Changes to a nanobody against a lipoyl-binding domain

Target, a lipoyl-binding domain-containing protein from Pseudomonadota: MKAVLKLPKLSMNMEEGTLTEWHKAEGDSFKEGEILYAVETEKVVSEVEAPCDGTLLSIIAGEGSELEVGAPVCRIEQG

Starting nanobody: QVQLVESGGGLVQAGGSLRLSCAASGFTSDYNIYGWYRQAPGKQRELVAAIDPEDDPDYGDSVKGRFTISRGNAKNTVYLQMNSLSVEDTAVYYCARDKGNDYVNYYDPDYYYWGQGTQVTVSS

Predicted structure:
């Protein structure tokens, strides 16, 4: 089942962040809770976990991307 | 308050074409995902097509190759071009926009706000 993951609100005051590192590549499988990518917000680096089991279909926001909260990050196949 | 207004429905002969339009207003974002669902009498509402903010589409199996979803330049307008229509396409067609969740499954109606629907009737 195809889905889109968006940049979550990681803190109460967060409006944007920079995607600093992808921990998965297109075509990689992952389990719920595995780290997908890292984001720097307000000088803090946070790791974003997979919300479900799946496969990374395509990266929308590559490393170095500046993103607003809610911006699309990647497309996945759930399951 | 999110409002979705569909237009373009009607009666068409089998083999014909229709184009549906949907305009979203109220609280909207360039990052919204839009879709079209349909519901025929006695059946469950099903996904017809969805389109993400990067204009990447996905389609239900029964409409692949015949229907095309697209977005307008304003990003809060979506279209559904329906070609090669058959009587099996007769349904109420609903425009949908995602609720702003961090994760949006295209095939789960709980992720969407809904329009009122527009009737499409295909005669043989």
């Amino acid at each position: 089942m195809k889905a889109v993951l968006k940049l979550p609100k990681l803190s109460m005051n967060m409006e944007e962040g920079t995607l600093t590192e992808w921990h998965k590549a297109e075509g990689d499988s992952f389990k719920e809770g595995e780290i997908l990518y890292a984001v720097e917000t307000e000088k803090v680096v946070s790791e974003v976990e997979a919300p479900c089991d799946g496969t990374l279909l395509s990266i929308i926001a590559g490393e170095g991307s500046e993103l607003e909260v809610g911006a699309p990050v990647c497309r996945i196949e759930q399951g | 308050q999110v409002q979705l207004v569909e237009s373009g429905g009607g009666l068409v002969q089998a083999g014909g074409s229709l184009r549906l339009s949907c305009a979203a207003s109220g609280f909207t974002s360039d990052y919204n995902i839009y879709g079209w669902y349909r519901q025929a009498p006695g059946k469950q509402r099903e996904l017809v097509a969805a389109i993400d903010p990067e204009d990447d589409p996905d389609y239900g199996d029964s409409v692949k190759g015949r229907f095309t979803i697209s977005r307008g330049n304003a990003k809060n307008t979506v279209y559904l071009q329906m070609n090669s229509l058959s009587v099996e396409d007769t349904a109420v067609y609903y425009c949908a926009r995602d609720k702003g969740n961090d994760y949006v499954n295209y095939y789960d109606p709980d992720y969407y706000y809904w329009g009122q629907g527009t009737q499409v009737t295909v005669s043989s």

The site ran along target residues Met1 to Lys9 and included Pro51, Ile60, Glu68 to Pro72, Arg75 and Gln78. The binder's CDR3 formed backbone hydrogen bonds with target Lys2, Val4 and Lys6, CDR1 lay against Gly70 to Pro72, and an acidic CDR2 faced Lys2 and Arg75. Numbering is sequential along each chain and follows no antibody scheme. All structures and outcomes were computed, so experiments might show something different. Each trial was compared with the parent sequence, the best design up to that point.

Trial 1, Y31H/N105Y, was predicted to impair binding. In the parent sequence, binder Tyr31 hydrogen-bonded to target Glu68 and covered Gly70, Ala71 and Pro72, while binder Asn105 hydrogen-bonded to target Gln78. The variant could not be placed reliably, so it was unclear whether the smaller ring at 31 or the added bulk at 105 was responsible.

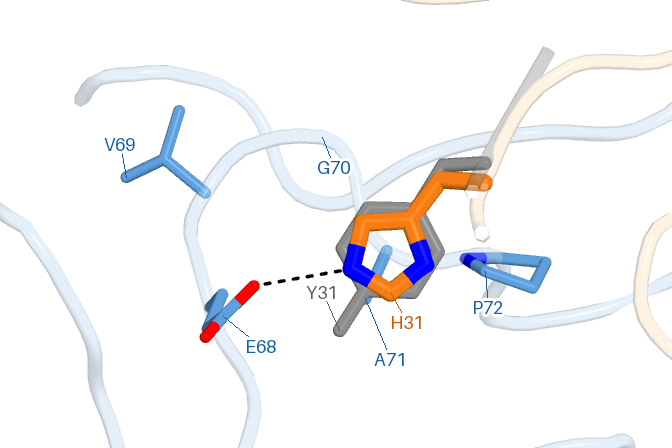
Y31H beside target Glu68 to Pro72, with the old side chain in gray, the new one in orange and target residues in blue. Dashes in these pictures mark polar contacts in a single prediction; only those that persist from model to model count as bonds in the text.

In trial 2, E54G/D102K was predicted to bind far worse. Binder Glu54 had rested on target Ile60, and binder Asp102 on target Pro8. No dependable pose emerged. Glycine removes a side chain, and lysine may have been repelled by target Lys6 and Lys9, but the two effects were not separated.

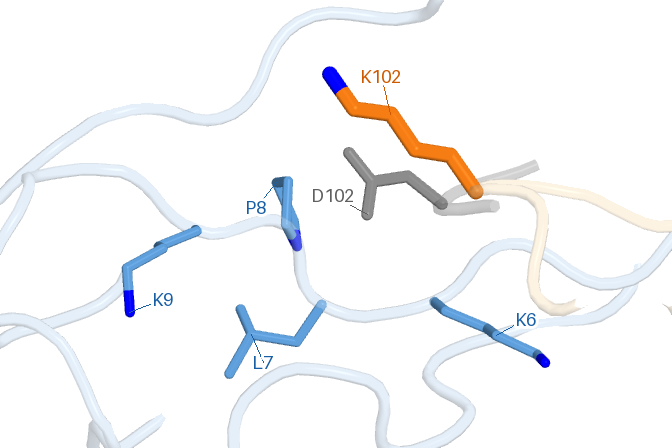
D102K with target Lys6, Leu7, Pro8 and Lys9.

Trial 3, D56E, left predicted binding about the same. Binder Asp56 in CDR2 had formed salt bridges with target Lys2 and Arg75, whereas glutamate only leaned against Arg75. Binder Asp58 picked up a bridge to Lys2, perhaps offsetting the loss. The change was not kept.

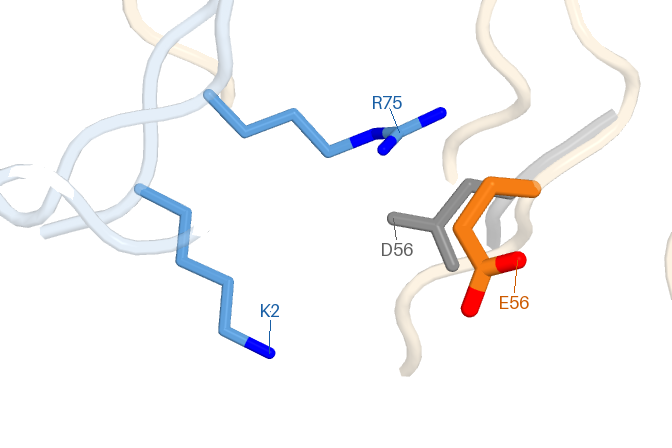
D56E with target Lys2 and Arg75.

E54T, in trial 4, matched the parent sequence in silico and was set aside. Binder residue 54 traded its contact with target Ile60 for a hydrogen bond to Arg75, apparently an even exchange.

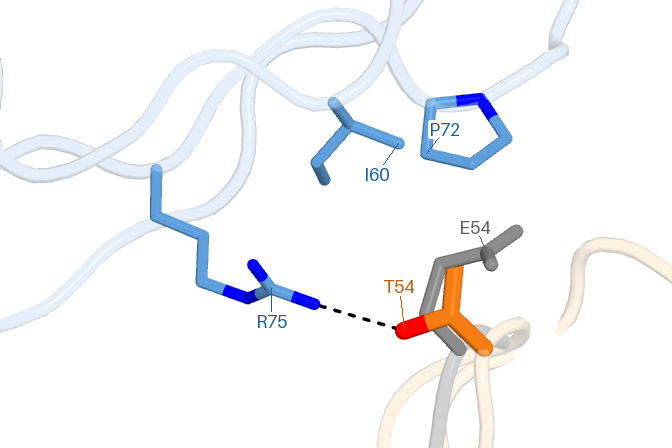
E54T near target Ile60, Pro72 and Arg75.

Trial 5 combined Y31L/P53V/Y107M and underperformed by a wide margin in silico. Binder Tyr31 and Pro53 had both lain against target Pro72, and binder Tyr107 against target Met1. Removing two aromatic rings and a rigid proline may have loosened the fit, but the modelled complex was too uncertain to show how.

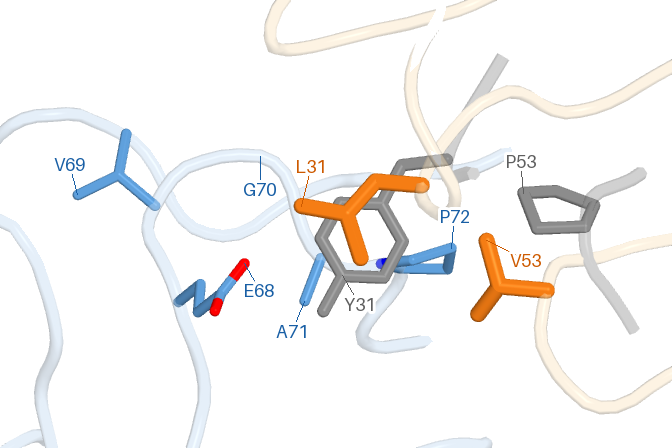
Y31L/P53V alongside target Glu68 to Pro72.

For trial 6, E54L/D56V made little difference to predicted binding, and the parent sequence stayed. Binder Leu54 still touched target Ile60, and binder Val56 touched target Arg75. The salt bridges at 56 disappeared, while binder Asp58 again gained one with target Lys2. Charge at 54 and 56 thus seemed dispensable with other acidic residues nearby.

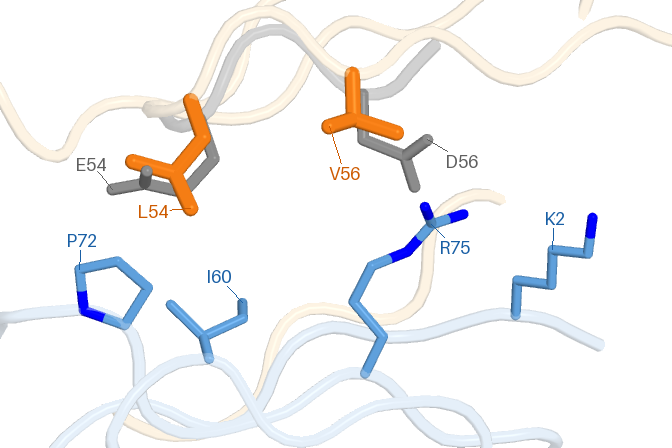
E54L/D56V with target Lys2, Ile60, Pro72 and Arg75.

Trial 7, Y31F/N101G/Y103V, was predicted to bind about as well as the parent sequence and was not carried forward. Lacking a hydroxyl, binder Phe31 lost the hydrogen bond to target Glu68, but its ring still covered Gly70 to Pro72. Binder residue 101 only grazed target Lys6, before and after. Binder Val103 gave up target Ala3 and Gln78, kept Leu5 and gained Pro51.

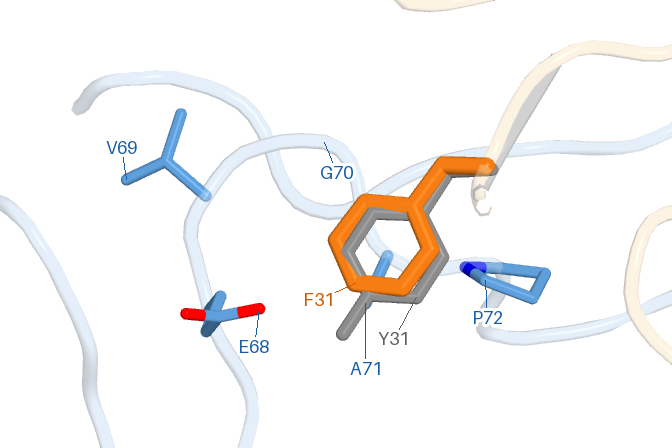
Y31F next to target Glu68 to Pro72.

In trial 8, D98Y was predicted to impair binding severely. Binder Asp98, at the start of CDR3, had formed a salt bridge with target Lys6. Tyrosine is neutral and much larger, so lost charge pairing, crowding or both were likely causes. The variant had no trustworthy pose in which to check.

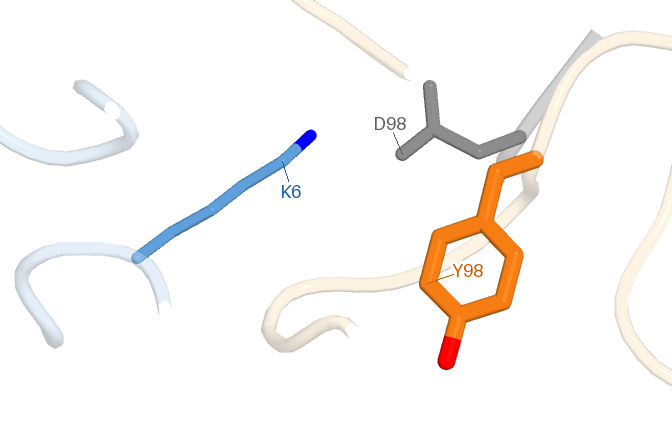
D98Y and target Lys6, with the variant laid onto the parent sequence's pose.

Y31L/Y106F underperformed in silico in trial 9. Binder Tyr106 had lain across target Lys2 and Val4, with a backbone hydrogen bond to Lys2 that phenylalanine could in principle retain. Leucine at binder position 31 may have covered target Gly70 to Pro72 less well than a flat ring. With the placement uncertain, neither change could be singled out.

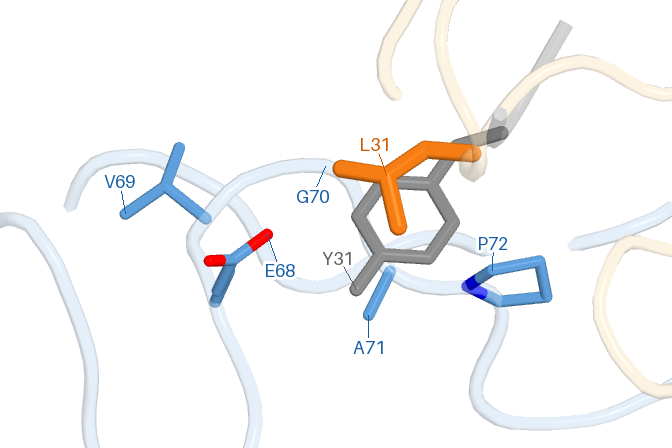
Y31L with target Glu68 to Pro72.

Trial 10, P53R/Y107F, was predicted to bind much worse. Binder Pro53 had met target Pro72, and binder Tyr107 target Met1; the new contacts could not be established. A long, positive arginine on a loop facing target Arg75 seemed the more disruptive change, though the lost hydroxyl at 107 could also have mattered.

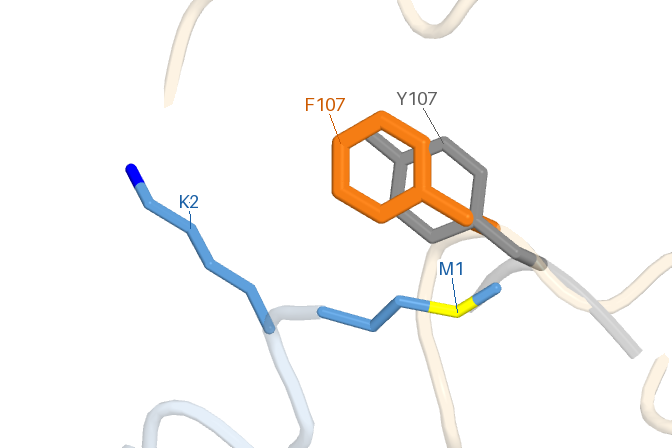
Y107F beside target Met1 and Lys2.

Trial 11 tested Y103V alone, which came out roughly neutral in silico and was not retained. Binder Tyr103 had touched target Ala3 and Leu5 and hydrogen-bonded to Gln78. Valine sat against target Leu5 and Pro51 instead, suggesting that a compact hydrophobic side chain was enough here.

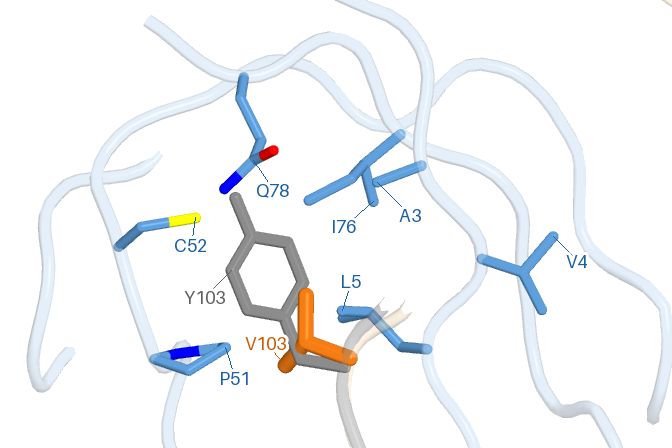
Y103V among target residues including Ala3, Leu5, Pro51 and Gln78.

In trial 12, D102L was predicted to impair binding. Binder Leu102 kept the backbone hydrogen bond with target Lys6 and the contact with Pro8, and also pressed against Lys6. These contacts did not explain the decline. Possibly leucine gained too little to repay the loss of a negative charge near the target's lysines.

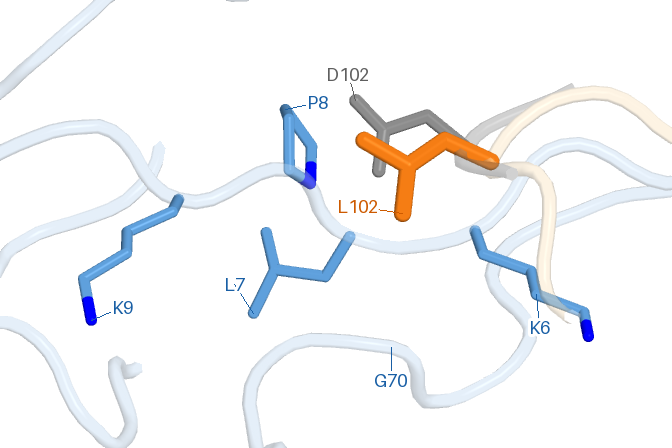
D102L with target Lys6 to Lys9 and Gly70.

Trial 13, Y31F/D52E, underperformed the parent sequence in silico. Binder Asp52 had formed a salt bridge with target Arg75, and the variant gave no reliable complex. Since Y31F had been tolerated in trial 7, the longer glutamate was the likelier cause, perhaps by misplacing the charge, although it was not tested alone.

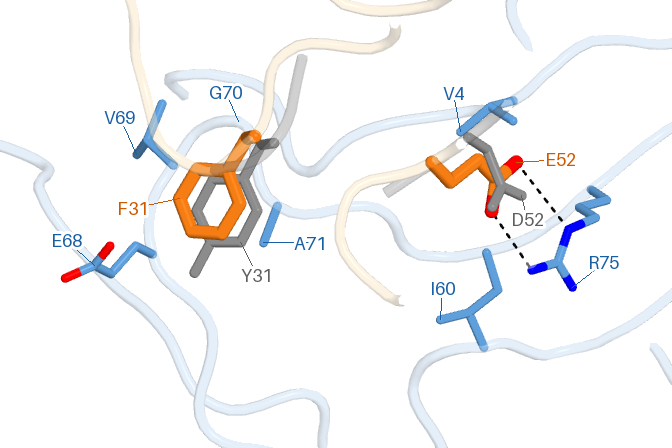
Y31F/D52E with target Val4, Ile60, Glu68 to Ala71 and Arg75.

In trial 14, D58E was predicted to improve binding. Binder Asp58 had touched target Lys2 without pairing with its charge. Glutamate kept the contact and added a salt bridge, probably because its extra methylene brought the carboxylate within reach of the lysine's amino group. This variant became the parent sequence.

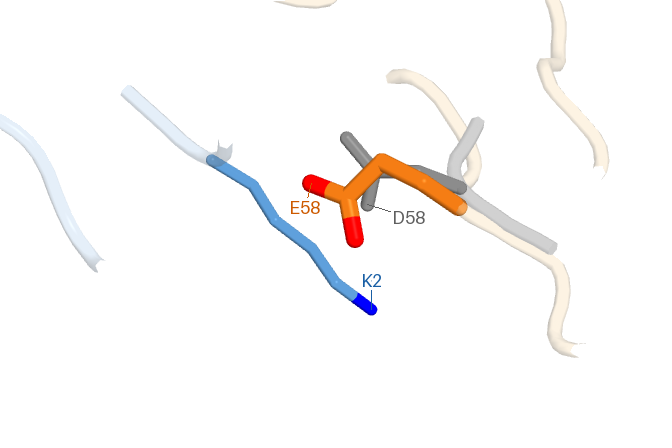
D58E beside target Lys2.

V104L, in trial 15, was predicted to bind far worse. Binder Val104 had shared a backbone hydrogen bond with target Val4, midway along the pairing between CDR3 and the target strand. Leucine is larger and lacks the beta branching that favors extended backbones, so it may have disturbed that pairing. Its position could not be modelled with confidence.

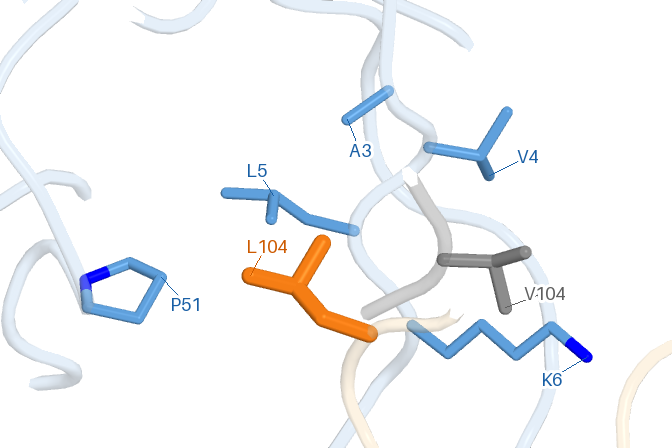
V104L laid onto the parent sequence's pose, with target Ala3 to Lys6 and Pro51.

Trial 16, P53N, underperformed in silico. Binder Pro53 had rested against target Pro72, whereas asparagine hardly reached it. The polar side chain probably cost a nonpolar contact, and CDR2 may also have lost some rigidity.

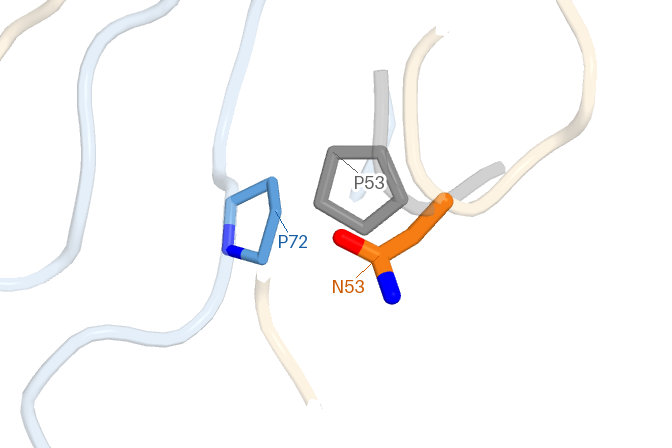
P53N next to target Pro72.

In trial 17, D102Y/Y103V outperformed the parent sequence in silico. Binder Tyr102 kept the backbone bond to target Lys6 and the contact with Pro8, and extended to Lys9, Val69 and Gly70. Binder residue 103 touched target Leu5 and Pro51 both before and after. As Y103V alone had been neutral in an earlier background, the gain probably came from Tyr102, whose ring reached surface that leucine had not. Both changes were carried forward.

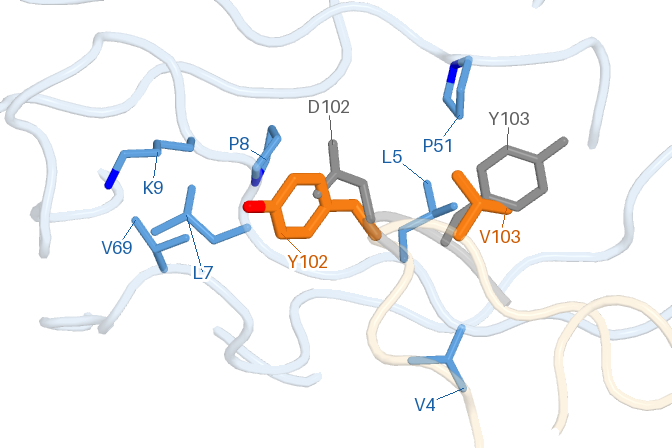
D102Y/Y103V with target residues including Leu5, Pro8, Lys9, Pro51 and Val69.

Trial 18, T28I/Y31F/D110A, was predicted to bind better. Binder Phe31 lost the hydrogen bond to target Glu68 but kept its backbone bond to Lys6 and its packing against Glu68 and Gly70 to Pro72. Binder residues 28 and 110 had no consistent contact with the target in either form. The contacts did not account for the gain, and no single change could be credited. All three were kept.

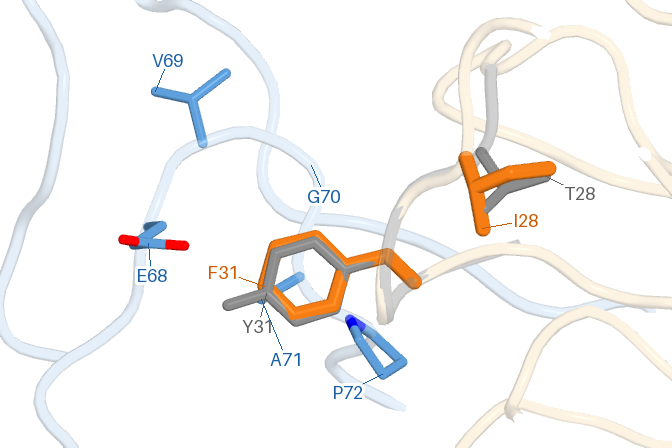
T28I/Y31F with target Glu68 to Pro72.

The best design overall carried T28I/Y31F/D58E/D102Y/Y103V/D110A and was predicted to bind far better than the starting nanobody, with a confidently modelled interface.

Final sequence: QVQLVESGGGLVQAGGSLRLSCAASGFISDFNIYGWYRQAPGKQRELVAAIDPEDDPEYGDSVKGRFTISRGNAKNTVYLQMNSLSVEDTAVYYCARDKGNYVVNYYDPAYYYWGQGTQVTVSS

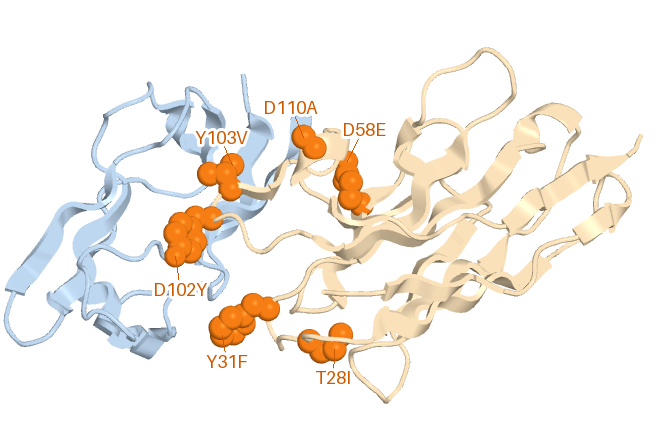
The whole final complex, with the target in pale blue, the binder in pale orange and side chains that differ from the start as orange spheres.

The predictions favored a binder whose CDR3 paired with the target's first strand, through backbone bonds from binder residues 102, 104 and 106 to target Lys6, Val4 and Lys2, respectively. Along that stretch, they preferred tyrosine at 102 and valine at 104, and accepted either at 103. Around it they favored acidic side chains of suitable length: binder Asp98 for target Lys6, binder Glu58 for target Lys2, and binder Asp52 for target Arg75. Phenylalanine or tyrosine at binder position 31 and proline at 53 covered the target surface around Pro72, while binder positions 54 and 56 tolerated several substitutions.

The single changes to avoid, according to the predictions, were tyrosine at binder position 98, leucine at 102 or 104, and asparagine at 53. Histidine or leucine at 31, glutamate at 52, valine or arginine at 53 and lysine at 102 also looked unfavorable, though they were tested only alongside other changes.